The target is the cell division protein FtsZ from Enterobacteriaceae, and the sequence used here may represent only one domain.

Target sequence: MFRWPGDIGRHEDEMTNYGTTTLPRTSVVPGMLVKYQGRTYRASANVGKGLYLFTLFERLRTTNDEIEVYLNQHGKPATH

The binder is a nanobody (VHH) of 120 residues.

Starting sequence: QVQLVESGGGMVQPGGSLRLSCAASGFTFSSYEMSWVRRAPGKGPEWVSDISAGGDETYYADSVKGRFTISRDNAKNTLYLQMNSLKPEDTALYYCVKDTPVDQPAPLSWGQGTQVTVSS

A model of the two together, with the target as the first chain:
């Protein structure tokens, strides 16, 4: 079963936080973990109307030029 | 209360076609953009397609462009997705959603959806 960051059964204090970085929106690909307004989303489609972001319980799209993404242990954008 | 009821899914072989429907009630359907979103086994939600309120502008994820056609009938409060040239990677539960607002998180409520299974 797929699990999202912040999903049921996950405690955020148990995750190792390797920081975030800011990318141009055009560089965000599906699966990247995005920090938006203090919440964690998974990136989906990135099209002319914007970048689509999902949790299990919320959706939005953003047209911001710069997107904050989480990093993995290797300093690369985290994906899930 | 907003109600969206998806139908038209089924099992098909690769290369097959299906037409999904979404019956809408509880809001002024013709005033809102509508979207199709899908959830594959083991994956999070994936946006598929949008259609403008009047039906004159359509948008597609790259993975479905050229194969899927979104449409609506505002007189019947119904949203459609014609899916052609289906591939195994299209296997998912498909849901219709009312709008995906810019920079304002909107709640997702996962009803039953309609299952599409593409398998040889």
């Amino acid at each position: 079963m797929f699990r999202w960051p912040g999903d049921i059964g996950r405690h955020e204090d148990e995750m190792t936080n390797y920081g975030t970085t800011t990318l141009p929106r055009t560089s965000v690909v599906p699966g990247m973990l995005v920090k938006y307004q203090g919440r964690t989303y998974r990136a989906s489609a990135n099209v002319g109307k914007g970048l689509y972001l999902f949790t299990l319980f919320e959706r939005l799209r953003t047209t911001n030029d710069e997107i904050e993404v989480y990093l993995n242990q290797h300093g690369k954008p985290a994906t899930h | 209360q907003v109600q969206l009821v998806e139908s038209g899914g089924g099992m098909v072989q690769p290369g097959g076609s299906l037409r999904l429907s979404c019956a809408a009630s509880g809001f002024t359907f013709s005033s809102y953009e509508m979207s199709w979103v899908r959830r594959a086994p083991g994956k999070g939600p994936e946006w598929v397609s949008d259609i403008s309120a009047g039906g004159d502008e359509t948008y597609y994820a790259d993975s479905v462009k050229g194969r899927f056609t979104i449409s609506r009938d505002n007189a019947k409060n119904t949203l459609y997705l014609q899916m052609n040239s289906l591939k195994p990677e299209d296997t998912a539960l498909y849901y219709c959603v009312k709008d995906t607002p810019v920079d304002q998180p909107a709640p997702l409520s996962w009803g039953q959806g309609t299952q599409v299974t593409v398998s040889s």

The site consists mostly of strands and their adjoining loops. It offers aromatic side chains (Y36, Y52, F54), positive charges (K49, R59, R61) and accessible backbone from F57 to R61. The nanobody's framework covers the area around target F54, CDR1 and CDR2 meet target K49, and CDR3 runs along the accessible backbone. Numbering is sequential along each chain and follows no antibody scheme.

All structures and binding effects described here are computed, not measured. Each variant is built on and compared with the reference, the best design so far, which is initially the starting sequence.

## Variant 1: P101->F

The CDR3 edit P101->F leaves the score essentially unchanged. Proline makes a backbone hydrogen bond with target R61, which phenylalanine only grazes, and binder E33 also loses its salt bridge to R61. New packing of binder V102 against target T63 and binder P105 against target L60 may compensate.

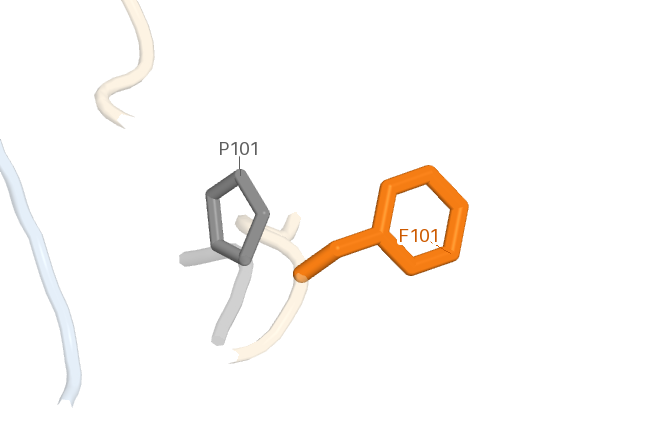
Close-up of P101->F, with the old side chain gray and the new one orange; target residues, blue in close-ups, are too distant to appear. Dashes in these pictures mark polar contacts in a single prediction; a bond that most other predictions lack is treated as absent in the text.

## Variant 2: D103->I

With D103->I in CDR3, the nanobody is expected to be a much weaker binder. Aspartate hydrogen-bonds to target Y36 and T62 and pairs its backbone with target R61. The variant cannot be placed reliably, plausibly because isoleucine offers those hydroxyl groups no polar partner.

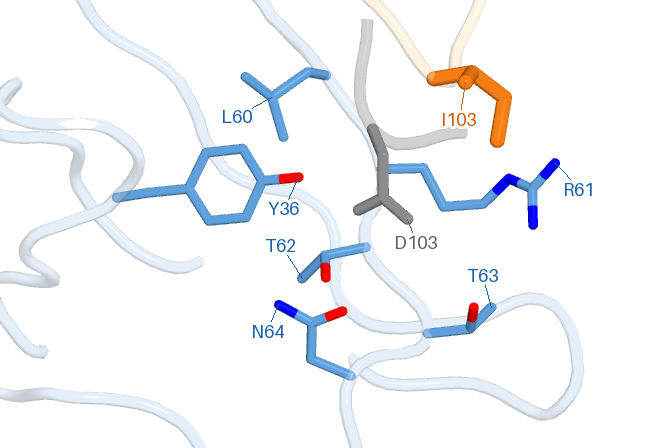
D103->I beside target Y36 and L60 through N64.

## Variant 3: V102->W and A106->K

Together, the CDR3 edits V102->W and A106->K are inferior by the score. In the reference, valine rests against target R61, and alanine lies against target R59, bonded backbone to backbone. The new arrangement is uncertain. Tryptophan's bulk or lysine's charge near an arginine could be responsible, but the pair does not separate them.

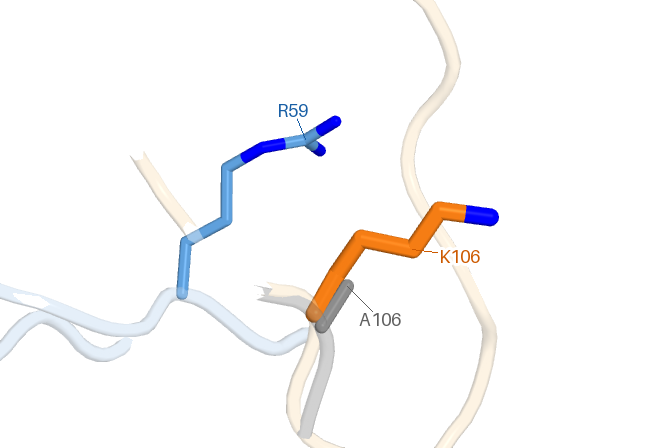
A106->K beside target R59.

## Variant 4: T100->P and A106->Y

Combining T100->P and A106->Y in CDR3 scores level with the reference. Proline gives up threonine's hydrogen bond to target R59, while tyrosine keeps the backbone bond to R59 but loses alanine's packing. Binder D99 gains salt bridges to target K49 and R61, perhaps offsetting the losses.

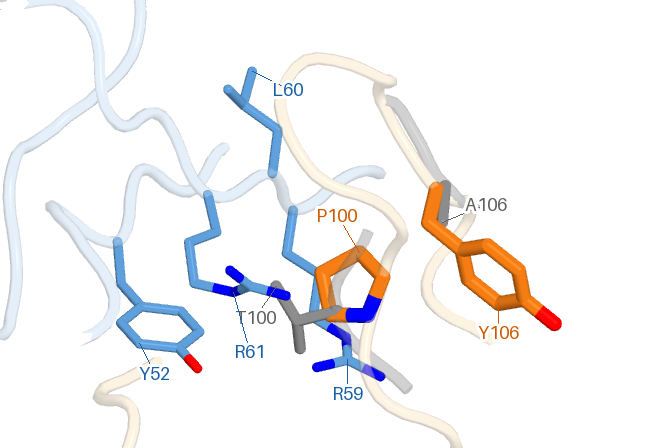
T100->P and A106->Y with target Y52, R59, L60 and R61.

## Variant 5: Y59->L and A106->T

Y59->L in CDR2 with A106->T is expected to give a stronger binder, and both edits enter the reference. Leucine lies against target K49 as tyrosine does, and threonine retains alanine's backbone bond and packing with target R59. Elsewhere some packing is lost, so the contacts do not explain the gain, and neither edit can be credited alone.

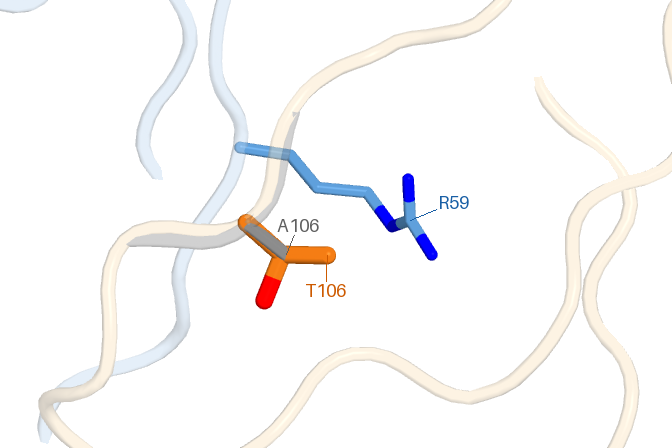
A106->T beside target R59.

## Variant 6: D99->E

Lengthening a CDR3 acid through D99->E is inferior by the score. Glutamate forms a salt bridge with target R59, but aspartate's backbone bond to that arginine disappears, as do contacts to it from binder V97, K98 and T100. The new charge pair apparently does not repay the disturbed network.

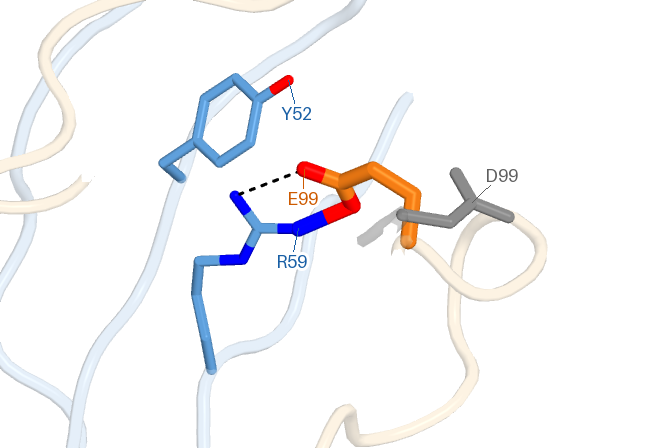
D99->E with target Y52 and R59.

## Variant 7: V102->P

V102->P makes no appreciable difference to the score and is not retained here. Proline sits against target R61, which valine only brushes in this reference. Around target R59, binder S35 gains a hydrogen bond and D99 a salt bridge, while K98 and T100 lose hydrogen bonds, a seemingly even exchange.

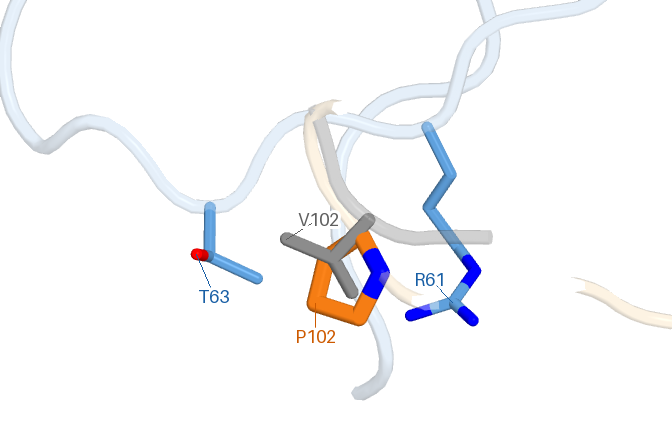
V102->P with target R61 and T63.

## Variant 8: K98->Q

Predicted binding stays about the same with K98->Q in CDR3. Both residues hydrogen-bond to target R59 through their backbone, which probably explains why this side-chain change matters little.

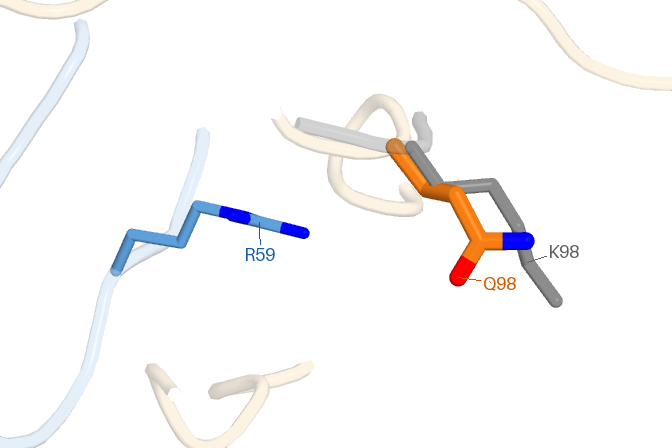
K98->Q beside target R59.

## Variant 9: T106->G

A much weaker binder is expected from T106->G. Threonine lies against target R59 and pairs with its backbone, whereas the glycine variant has no dependable placement. Glycine could form the same backbone bond, so lost side-chain contact or added loop flexibility is the likelier cause.

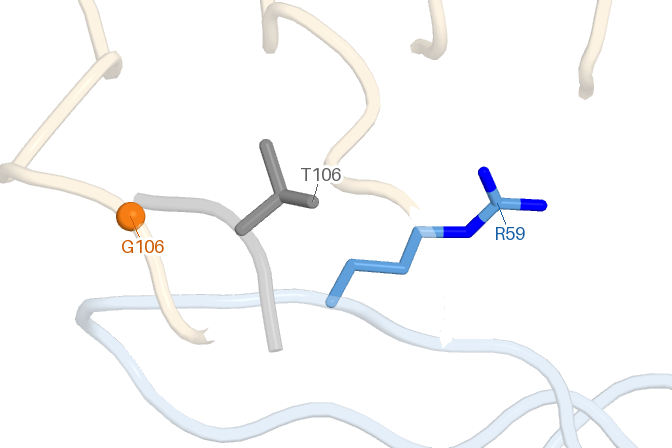
T106->G beside target R59.

## Variant 10: L59->E

L59->E is on a par with the reference by the score, so leucine stays. Glutamate keeps the contact with target K49, adds one with V47 and hydrogen-bonds to the backbone of G48. No salt bridge to the lysine appears, and the cost of taking a carboxylate out of water may cancel the additions.

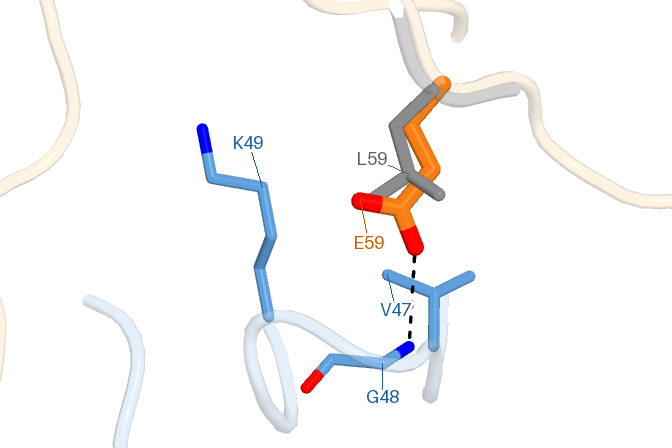
L59->E with target V47, G48 and K49.

## Variant 11: D103->K

The charge reversal D103->K is expected to yield a weaker binder. Lysine preserves the backbone pairing with target R61 but loses the hydrogen bonds and packing with Y36 and T62. Like isoleucine, it cannot accept a side-chain hydrogen bond, suggesting that this spot needs an acceptor.

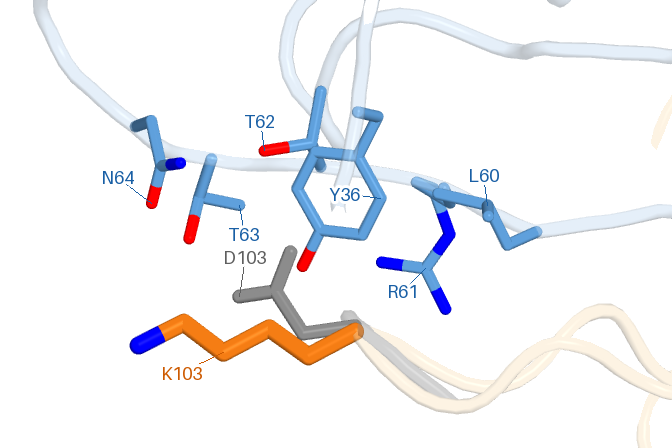
D103->K beside target Y36 and L60 through N64.

## Variant 12: P105->E

By the score, P105->E in CDR3 is far inferior. Proline skims target Q37, Y41 and E58 through L60, and no trustworthy arrangement emerges for glutamate. Repulsion from target E58, or a charge pressed against nonpolar L60, could account for this.

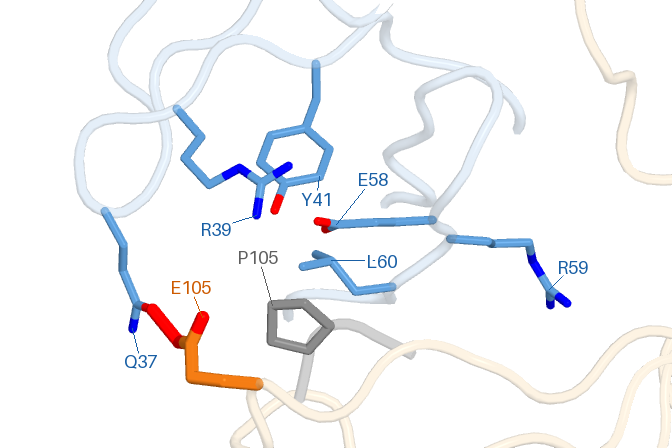
P105->E among target Q37, R39, Y41 and E58 through L60.

## Variant 13: D103->E

D103->E is superior by the score and joins the reference. Glutamate maintains the hydrogen bonds to target Y36 and T62 and the backbone pairing with R61, and it also bonds to T63, including its backbone. The extra methylene seems to carry the acceptor group within reach of further donors.

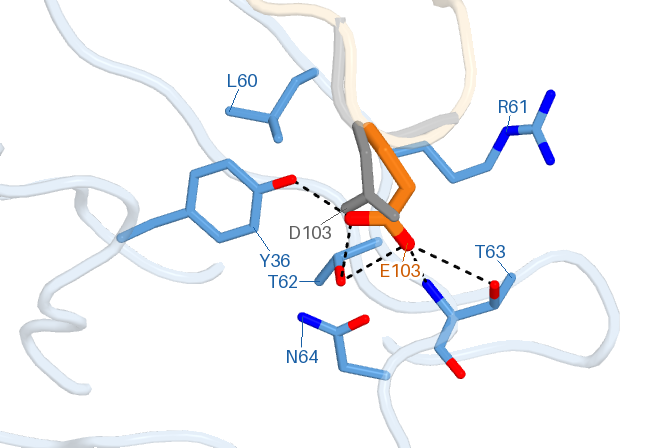
D103->E beside target Y36 and L60 through N64.

## Variant 14: L59->F and P101->A

The variant carrying L59->F and P101->A is expected to be a much weaker binder. Leucine's contact with target K49 is lost, and phenylalanine finds no consistent partner. Alanine keeps proline's backbone bond with target R61, though it may loosen the loop. Either edit could contribute, and the contacts hardly explain so large a drop.

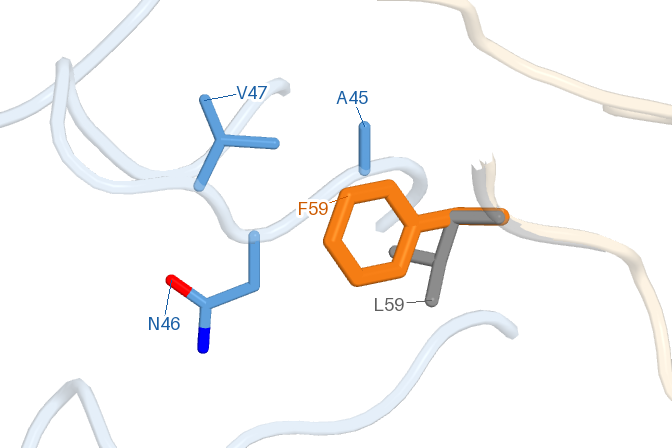
L59->F with target A45, N46 and V47, the old binder superimposed on the new pose.

## Variant 15: T100->E, P105->V and L108->I

The CDR3 combination T100->E, P105->V and L108->I is superior by the score, and all are carried forward. Of threonine's contacts, glutamate keeps only the backbone bond to target R61. Valine settles against target Y36, E58 and L60, which proline merely skirts. Isoleucine reproduces leucine's packing with target F54 and F57 through R59, and its backbone bond with F57.

Meanwhile, binder D99 gains salt bridges to target K49 and R61 while releasing R59, and binder E33 and P101 lose their bonds to target R61. Closer packing and rearranged charge pairs may both help.

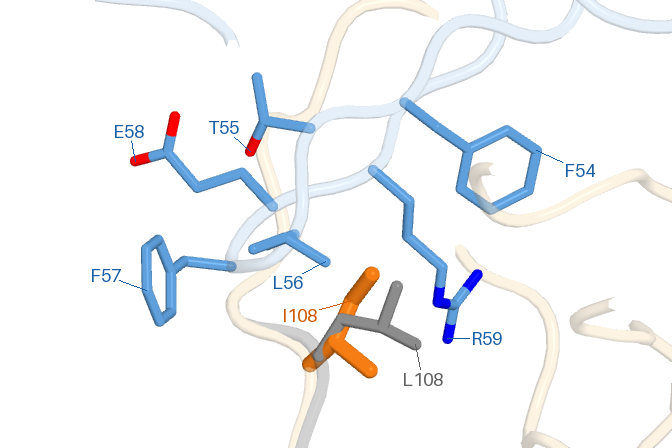
L108->I with target F54 through R59.

## Variant 16: I108->L

Restoring leucine with I108->L is inferior by the score, which isolates a benefit of isoleucine in this reference. Both residues have the same target partners, while a hydrogen bond to target R59 passes from binder K98 to S35. The contacts give no clear explanation, although isoleucine's branching near the backbone may favor an extended conformation.

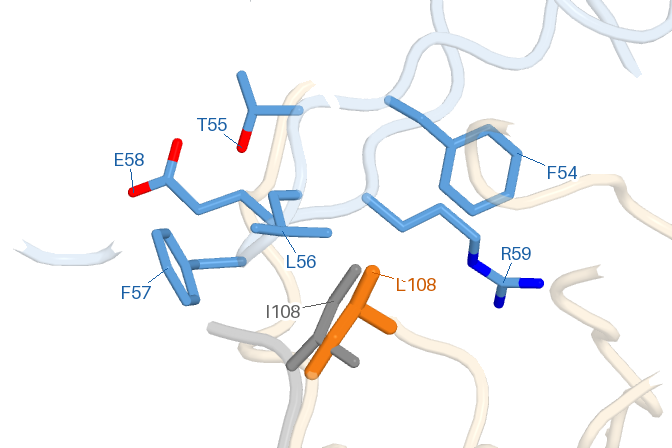
I108->L with target F54 through R59.

## Variant 17: V102->P

On the current reference, V102->P is expected to make a stronger binder and is kept. Valine and proline both lean on target R61, so the contacts do not distinguish them. Proline may steady the loop in a useful shape. The same edit is neutral in variant 7, suggesting that its value depends on the intervening CDR3 edits.

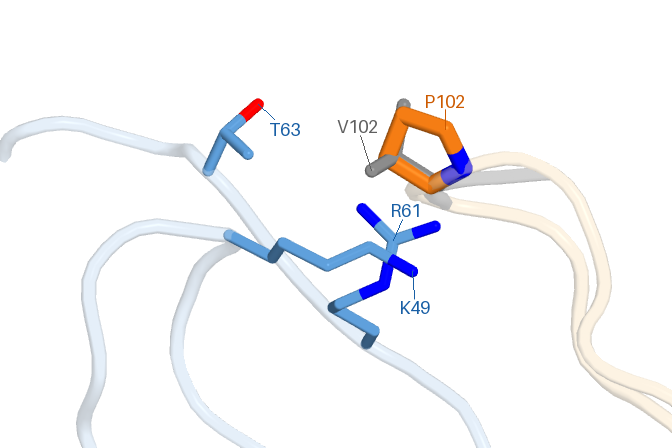
V102->P with target K49, R61 and T63.

## The final design and what the target favors

Variant 17 is the best overall and is expected to be a much stronger binder than the start, with a confidently predicted interface. It carries Y59->L, T100->E, V102->P, D103->E, P105->V, A106->T and L108->I.

Final sequence: QVQLVESGGGMVQPGGSLRLSCAASGFTFSSYEMSWVRRAPGKGPEWVSDISAGGDETLYADSVKGRFTISRDNAKNTLYLQMNSLKPEDTALYYCVKDEPPEQVTPISWGQGTQVTVSS

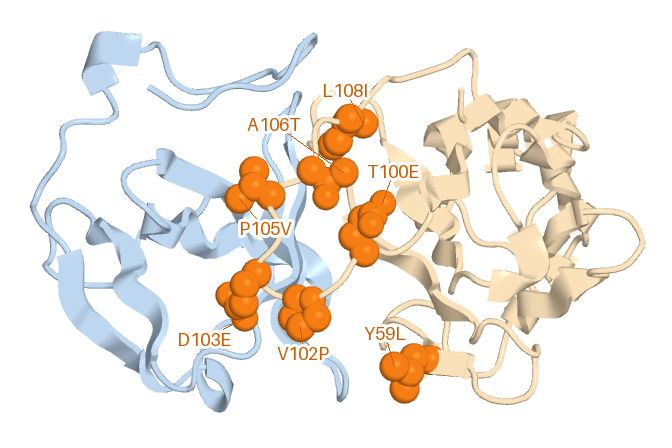
The final complex, with the target pale blue, the binder pale orange and side chains that differ from the start as orange spheres.

The predictions favor a CDR3 whose backbone at 103, 106 and 108 pairs with target R61, R59 and F57, respectively. Binder E33, D50 and D99 supply acids for target K49, with D99 also engaging R61. Framework V37, P45 and W47 provide a nonpolar cover for target F54, though no edit tests them.

The clearest side-chain preferences in the binder are glutamate at 103 to reach target Y36, T62 and T63, isoleucine over leucine at 108, and proline at 102 within the final loop. Leucine at 59, glutamate at 100, valine at 105 and threonine at 106 bring gains only as parts of combined edits. Position 98 tolerates glutamine, and 59 tolerates glutamate.

The predictions disfavor isoleucine or lysine at 103, glutamate at 99 or 105, and glycine at 106, as well as the pairs W102 with K106 and F59 with A101. Although the site is rich in positive charge, an acid appears to help only where its position and reach suit the surrounding contacts.